User: A phenylalanine sits on a loop at the binding site of my target, a TfoX domain-containing protein. My binder is a 92-residue minibinder.

Target: MATDTSEIAHLLELFELPVPLSARRMFGGWGVYAGGLMFAAVIDGELLLKTDEQTRERFGAAGCGPFMYRMRGREQPMSYWSVPAEALDSAEAMRPWLRLALEAAERKRAAGPRRRRSR

Starting binder: MSLEDQATVLHIEALRLLRELKEAEGGMNSKVEQARLAFAMIMRYIYEAIDEAKEGGDPEEIRRKAERVRRRFERLKREVEREIERARRRNQ

Modelled complex:
Amino acid sequence: MATDTSEIAHLLELFELPVPLSARRMFGGWGVYAGGLMFAAVIDGELLLKTDEQTRERFGAAGCGPFMYRMRGREQPMSYWSVPAEALDSAEAMRPWLRLALEAAERKRAAGPRRRRSR
Amino acid sequence: MSLEDQATVLHIEALRLLRELKEAEGGMNSKVEQARLAFAMIMRYIYEAIDEAKEGGDPEEIRRKAERVRRRFERLKREVEREIERARRRNQ
């Protein structure tokens, strides 16, 4: 089930971040970006935030878990995790989680290979 | 072909497409991550149909679900192939 444009716009209003946000529909879902850095996704109506080794304990302690899919009968986790239900109540409740997601996304970008610029 | 065989074929194809996209994009990036999530959703849907078949679900409804999964996969595949082509052109 695809989230429509007005629904994604309302979600981004909840974020109330001091940086420009955009959402891009691609591959049947939405990627959510801050300055070209993807830190969240909306898939099948569910908001998922990027995590890494440094942040997952915090999400787990709040009762959140990874997006799961099955492969040959085995559950496979993704690095994108759910948010606590109370985070959806307000921008203030959501903001700590968004900060963790942005930090995880930035660490991933900093660790990844860089494309060489042609001169 | 059984639903489980179909799931295996889809998975193998998804892995190939993701590998090609990652290579064309120069490594893992946001586009590759979004594609991974999309293929993961496809795998969830086909396994839902497999579970329904094991639970004695209506064969006609299960067939229709499997067909929807295949159509969604083909659309996703075409979109990923276009992104691979775009990325390769940028690198020339």
């Amino acid at each position: 089930m695809a989230t429509d444009t007005s629904e994604i716009a309302h979600l981004l209003e909840l974020f109330e971040l001091p940086v420009p946000l955009s959402a891009r529909r691609m591959f049947g879902g939405w990627g959510v970006y801050a300055g070209g850095l993807m830190f969240a996704a909306v898939i099948d109506g569910e908001l998922l935030l990027k995590t890494d080794e440094q942040t997952r304990e915090r999400f787990g302690a709040a009762g959140c878990g990874p997006f799961m899919y099955r492969m040959r009968g085995r559950e496979q986790p993704m690095s994108y995790w759910s948010v606590p239900a109370e985070a959806l109540d307000s921008a203030e409740a959501m903001r700590p989680w968004l900060r963790l997601a942005l930090e995880a996304a930035e660490r991933k970008r900093a660790a990844g290979p860089r494309r060489r610029r042609s001169r | 072909m059984s639903l489980e065989d179909q799931a295996t074929v889809l998975h193998i194809e998804a892995l190939r497409l993701l590998r090609e996209l990652k290579e064309a994009e120069g490594g893992m990036n946001s586009k590759v991550e979004q594609a991974r999530l999309a293929f993961a959703m496809i795998m969830r849907y086909i396994y839902e149909a497999i579970d329904e078949a094991k639970e004695g679900g209506d064969p006609e409804e299960i067939r229709r679900k499997a067909e929807r999964v295949r159509r969604r996969f083909e659309r996703l595949k075409r979109e990923v192939e276009r992104e691979i082509e775009r990325a390769r052109r940028r690198n020339q």

How do they meet?

Expert: That phenylalanine, target F27, lies against binder helices 2 and 3. Helix 2 also crosses target M38, I43 and Y80 and reaches the target's F67 to R72 stretch. All structures and binding outcomes here are computer predictions, not measurements. Each step mutates the baseline, the best binder so far.

User: Binder K31 rests on target M26 and F27, while binder E33 forms a salt bridge with target K50 and a hydrogen bond with target Y80. Briefly, what do K31F and E33A do to binding?

Expert: They greatly impair predicted binding. No reliable pose emerges, so the added bulk and the missing salt bridge both remain suspects.

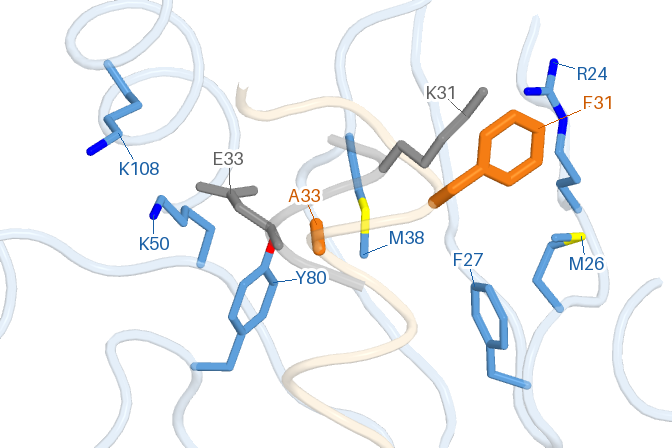
K31F and E33A near target M26, F27, K50 and Y80, with old side chains gray, new ones orange and target residues blue. Throughout, dashed lines are the polar contacts of just the one model drawn; a bond that most other predictions lack is treated as absent in the text.

User: Does E33L alone, replacing that same partner of target K50 and Y80, make a better binder?

Expert: No, a worse one is predicted. Leucine lies against target M38 and Y80, but that nonpolar contact apparently cannot repay the lost salt bridge and hydrogen bond.

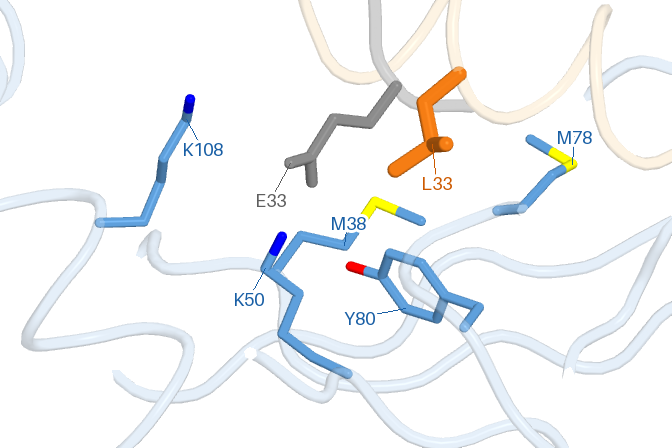
E33L beside target M38, K50 and Y80.

User: Binder M41 contacts target I43, D44 and F67, and binder Y45 grazes target D44. Are M41E and Y45E expected to increase affinity?

Expert: No, a large decrease is expected, with no dependable placement. Two new carboxylates near target D44 may be repelled, and glutamate poorly suits the neighboring hydrophobic surface.

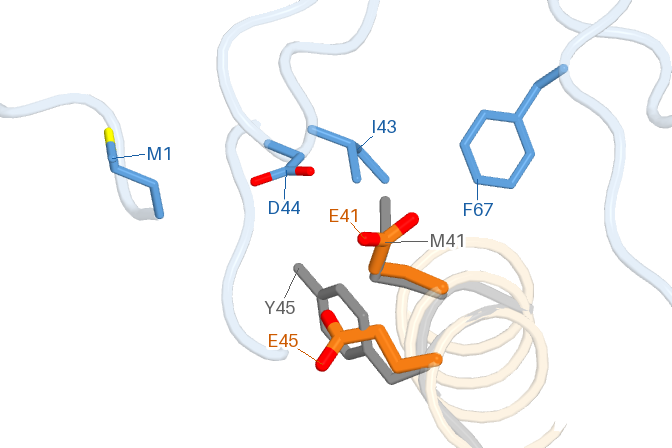
M41E and Y45E, laid onto the earlier pose, near target I43, D44 and F67.

User: Binder K31 touches target M26 and F27, and binder A38 touches the same ring. Is K31V with A38S neutral for binding?

Expert: No, it is predicted to be beneficial, and both join the baseline. Valine keeps the lysine's partners, while serine stays against target F27 and hydrogen-bonds to its backbone. Binder Q34 loses a bond to the target R24 backbone. Either the compact nonpolar valine or serine's new bond could explain the gain.

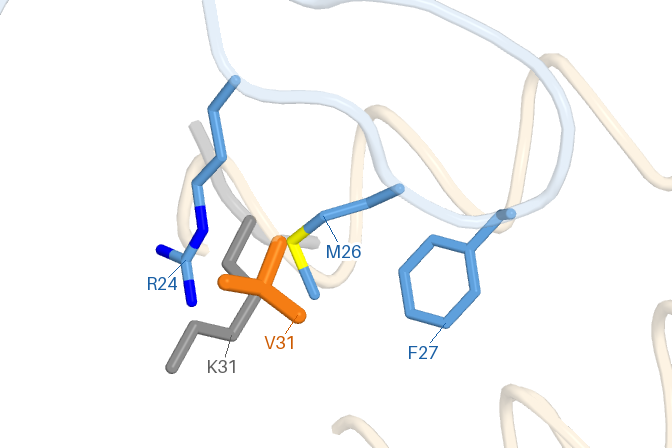
K31V beside target R24, M26 and F27.

User: Binder L37 nestles among target I43, F67, M78 and Y80. Binder E79 touches target F27 and hydrogen-bonds to its backbone. Is the L37D, E79Y variant a weaker or stronger partner?

Expert: Much weaker, it appears from the prediction, and its pose is uncertain. Burying aspartate among hydrophobic residues is probably costly, though replacing the glutamate may also hurt.

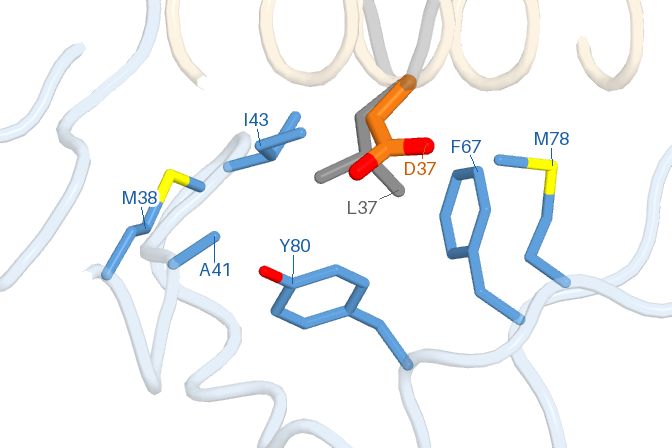
L37D, laid onto the earlier pose, among target I43, F67, M78 and Y80.

User: Binder E4 has no lasting target contact, and binder R36 leans on target M78. With E4L and R36M, would you call the binder stronger or weaker?

Expert: Much stronger, as modelled, so both enter the baseline. Methionine keeps the contact with target M78, and leucine brushes target R72, which gains hydrogen bonds from binder T8 and Y47. An uncharged partner may suit target M78 better, but neither mutation can be credited alone.

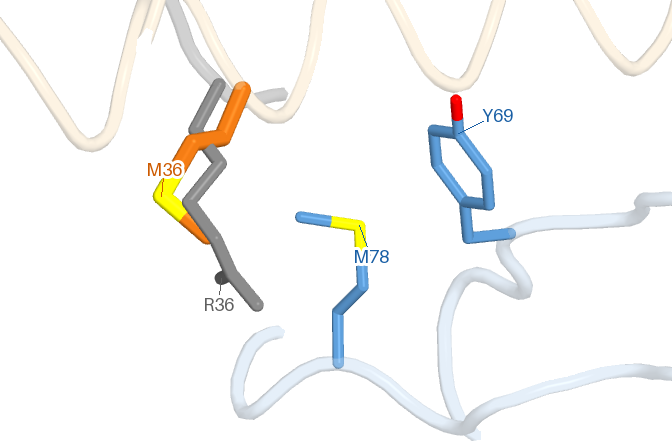
R36M near target Y69 and M78.

User: Binder Y47 lies along target R70, M71 and R72, bonding to the backbone of the last. Briefly, Y47D and binding?

Expert: It severely impairs predicted binding. Aspartate only skims target R70, and binder T8 and H11 lose their hydrogen bonds to the target. The ring's reach seems to matter more than a charge complementary to those arginines.

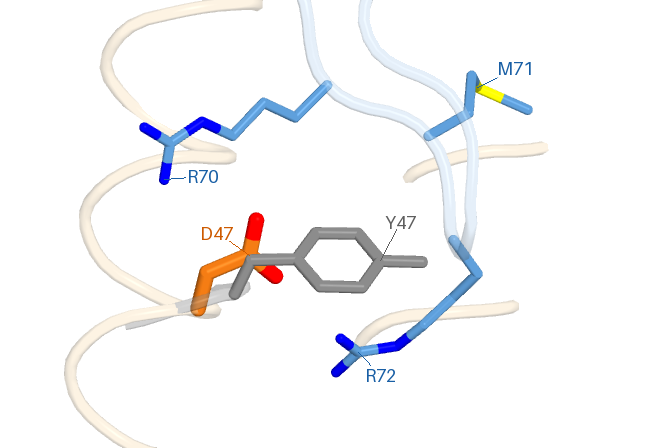
Y47D beside target R70, M71 and R72.

User: Binder R44 pairs with target E46 and touches target F67, while binder E79 holds the target F27 backbone. Are R44A and E79F expected to raise affinity?

Expert: No, a steep drop is expected, and no trustworthy pose remains. Neither replacement can make its predecessor's polar interaction, so either could be responsible.

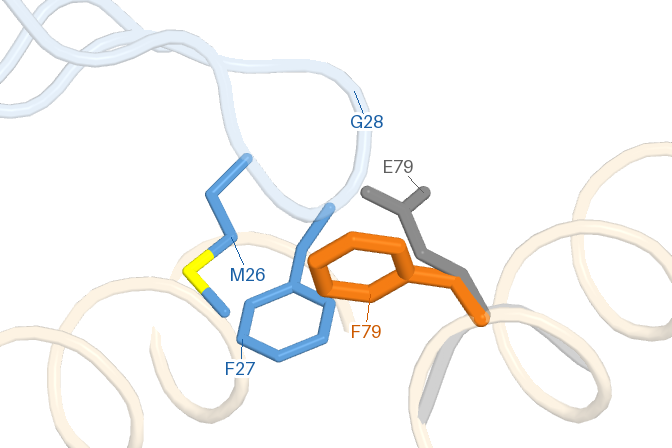
E79F, laid onto the earlier pose, near target M26, F27 and G28.

User: Binder E79 and V80 both meet target F27. Is E79Q with V80S a neutral change?

Expert: No, it is highly detrimental to computed binding. Neither new residue keeps a steady hold on the target, and binder Q34 also leaves target F27. The small, polar serine may cover the ring poorly, and glutamine may be a weaker partner for the backbone.

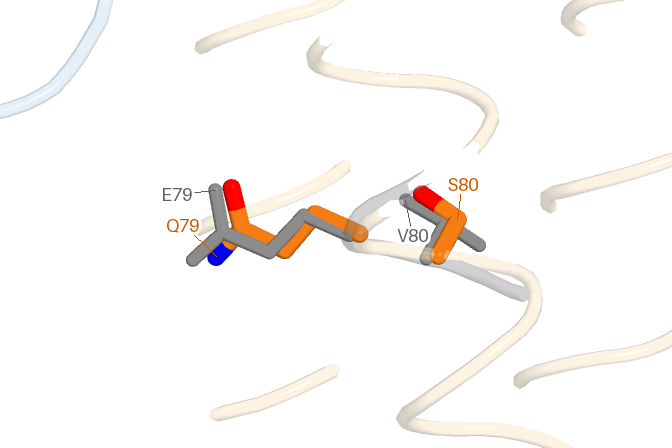
E79Q and V80S, with the old binder laid onto the new pose and no target residue close enough to draw.

User: Binder L21 just reaches target F27, and binder Y47 spans target R70 to R72. Is the L21Y, Y47V variant a weaker or stronger partner?

Expert: Far weaker, the prediction suggests. Neither replacement engages the target consistently, and the binder shifts, its V31 leaving target M26 and F27 as its M28 meets target L37, K108 and R109. Losing the ring at position 47 is a plausible cause, as with Y47D, although L21Y may contribute.

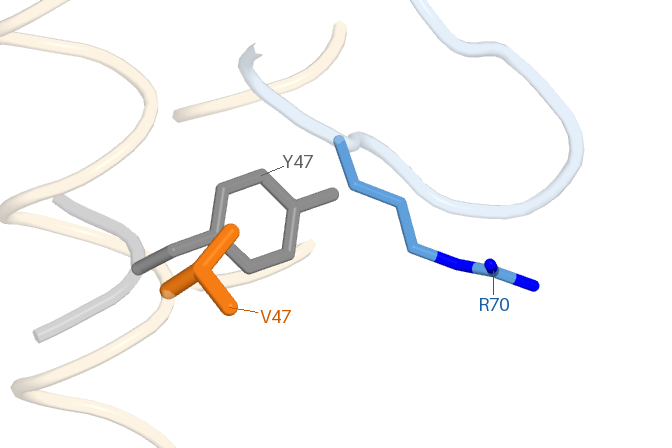
Y47V near target R70, with the old binder laid onto the new pose.

User: Back at binder E79 and V80, against target F27, would you call the result of E79R and V80L stronger or weaker?

Expert: Much weaker in the model. The pose moves, leucine finds no stable partner, and arginine ends up near the similarly charged target R24. Repulsion and the loss of glutamate's backbone bond are likely contributors.

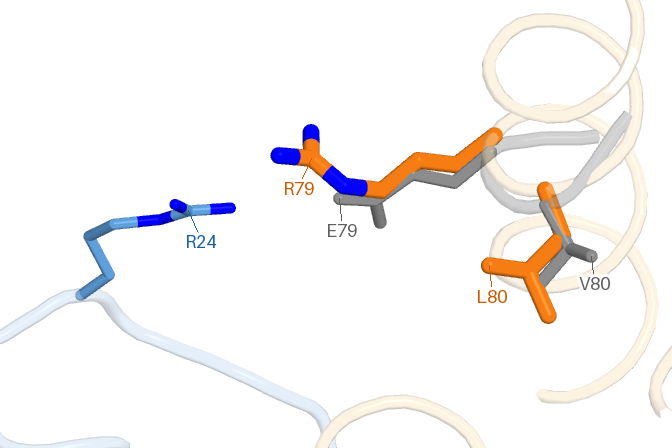
E79R and V80L with target R24, the old binder laid onto the new pose.

User: Binder L37 sits among target I43, F67, M78 and Y80, and the binder's own R72 forms a salt bridge with target D44. In brief, how do L37M and R72Q affect binding?

Expert: They sharply impair predicted binding. Methionine keeps the leucine's neighbors, but glutamine loses the salt bridge, and hydrogen bonds from binder T8, H11 and S30 disappear. The missing charge pair may be the cause, though methionine's different shape could matter too.

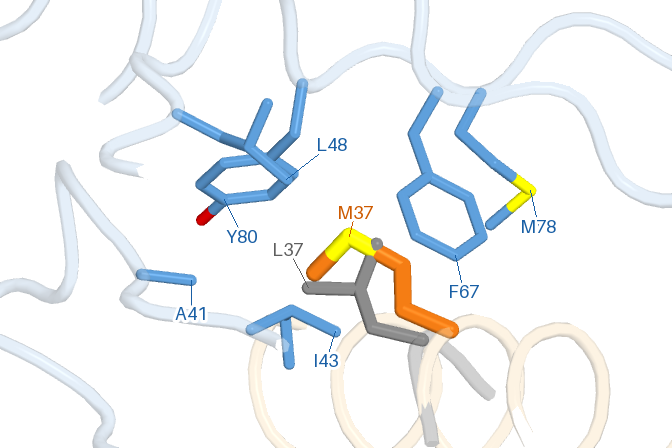
L37M among target I43, F67, M78 and Y80.

User: Binder H11 hydrogen-bonds to target Y69 and touches both it and target M71. Binder M43 also rests on that tyrosine. Do H11Y and M43W make a better binder?

Expert: No, a far worse one is predicted. Tryptophan still meets target Y69, but the new tyrosine keeps only target M71, and binder Y47 loses its backbone bond to target R72. The larger rings may crowd this corner.

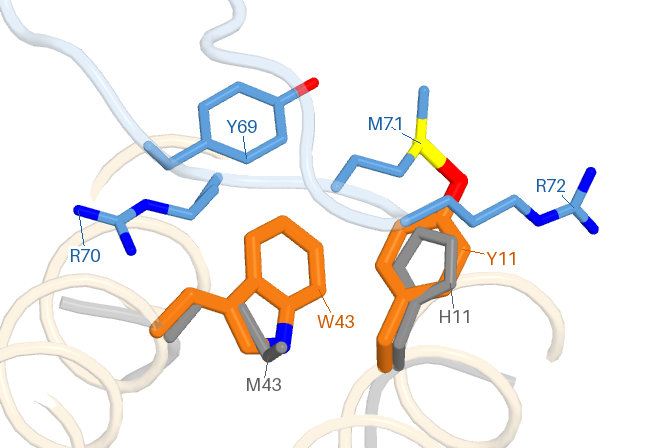
H11Y and M43W near target Y69, R70, M71 and R72.

User: Binder Q34 contacts target F27, G31 and M38, with hydrogen bonds to target Y33 and the target G31 backbone. Does Q34L make a better binder?

Expert: Yes, it does in the prediction, and the baseline takes it on. Leucine gives up those bonds but keeps the packing and adds target M26. This largely nonpolar pocket seems to prefer a hydrophobic occupant, which is cheaper to remove from water. The gain comes despite binder T8 losing its bond to target R72.

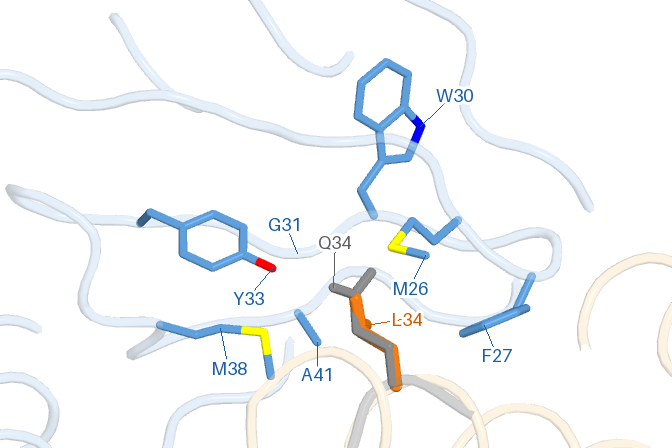
Q34L among target M26, F27, G31, Y33 and M38.

User: Binder A35 lies against target F27. Is A35V expected to increase affinity?

Expert: No, a large decrease is expected. Valine still touches the ring, but binder S30 loses target Y33 and binder V31 loses target M26. The branched side chain probably needs more room than exists, nudging its neighbors out of place.

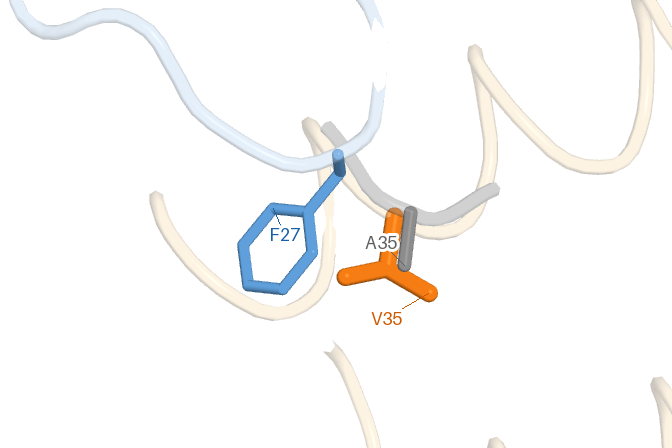
A35V against target F27.

User: Binder L34 touches target M26, F27, G31 and M38, and binder L76 also contacts target F27. Is L34T with L76E neutral for binding?

Expert: No, it is predicted to be very detrimental, leaving no convincing pose. Both mutations replace leucines around target F27 with more polar residues, which probably strips away its hydrophobic cover.

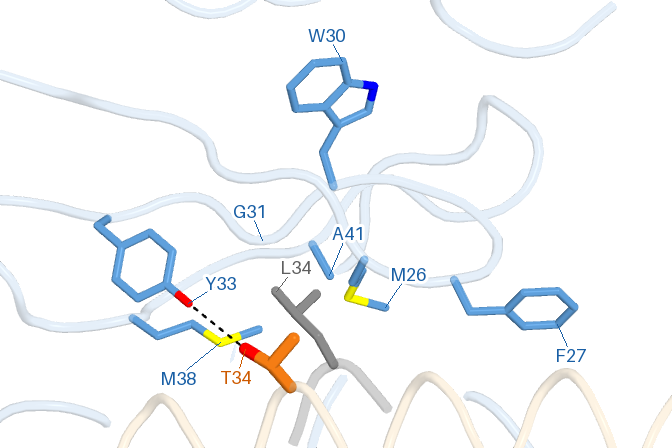
L34T near target M26, F27, G31 and M38.

User: Binder V80 touches target F27, and binder E83 touches target M26 and F27. Is the V80F, E83L variant a weaker or stronger partner?

Expert: Weaker, it appears from the model. Both new residues reach target F27, but position 83 loses target M26, and binder L34 trades target G31 and M38 for target W30. Extra bulk may distort the fit around the ring.

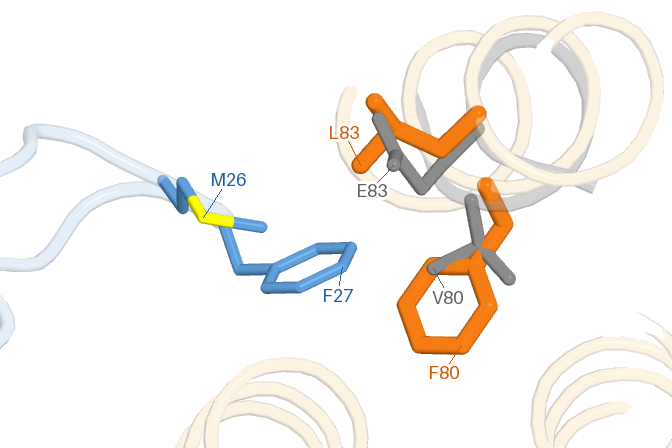
V80F and E83L beside target M26 and F27.

User: Binder S30 hydrogen-bonds to target Y33 and touches it and target M38. Binder M41 meets target I43, D44 and F67. With S30F and M41I, would you call the binder stronger or weaker?

Expert: Much weaker, as computed. Phenylalanine keeps only target M38, while isoleucine retains the methionine's partners. That points toward the lost hold on target Y33, although this step cannot exclude a cost from isoleucine's branching.

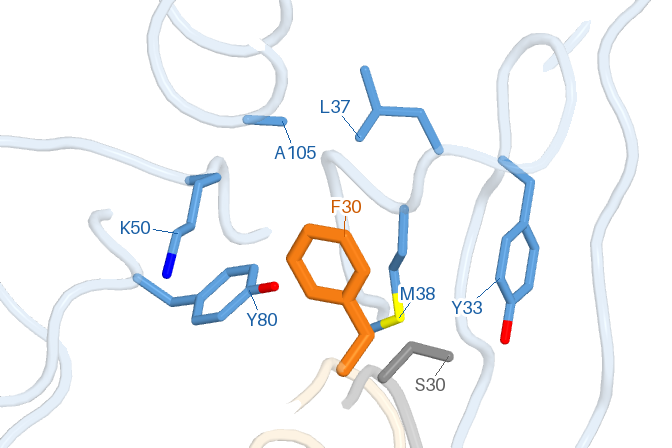
S30F near target Y33, M38 and Y80.

User: Binder L34 occupies the pocket of target M26, F27, G31 and M38, and binder R44 now just rests on target F67. Briefly, L34F with R44D and binding?

Expert: They heavily impair predicted binding. Phenylalanine reaches further, to target W30, A41 and I43, yet binder S30 loses target Y33, and aspartate makes no lasting contact. The ring may overfill the pocket, or the new negative charge may be unwelcome near target E46.

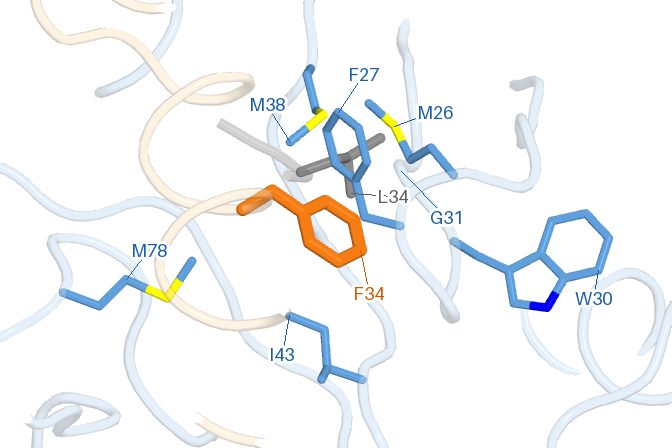
L34F among target M26, F27, W30, M38 and I43.

User: Which design comes out best, and what does this target want?

Expert: The best carries E4L, K31V, Q34L, R36M and A38S. It is predicted to bind far better than the start, with a confidently modelled interface.

Final binder: MSLLDQATVLHIEALRLLRELKEAEGGMNSVVELAMLSFAMIMRYIYEAIDEAKEGGDPEEIRRKAERVRRRFERLKREVEREIERARRRNQ

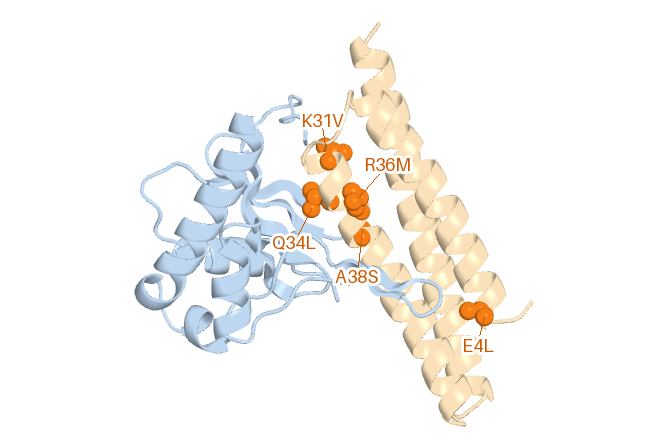
The whole final complex, with the target pale blue, the binder pale orange and side chains that differ from the start as orange spheres.

The predictions favor a snug, mostly nonpolar enclosure for target F27. The clearest evidence is for leucine at binder position 34 and a small alanine at 35. Binder V31 and S38 help as a pair, and L76, E79, V80 and E83 complete the enclosure from helix 3. Every replacement of binder E79 fares badly, though always alongside another mutation.

Along helix 2, the predictions favor hydrophobic binder L37 and M41 over target I43 and F67, and binder M36 against target M78, its benefit seen only together with E4L. They also favor binder Y47 along target R70 to R72 and binder E33 facing target K50 and Y80, each supported by a single mutation. Paired mutations suggest, less firmly, keeping binder H11, S30, R44 and R72.

They disfavor new acidic residues against the hydrophobic patch or near target D44 and E46, extra bulk around target F27, and the loss of well-placed polar anchors. Leucine improves predicted binding at binder position 34 but impairs it at 33, so the value of a hydrophobic replacement depends on the surface it faces.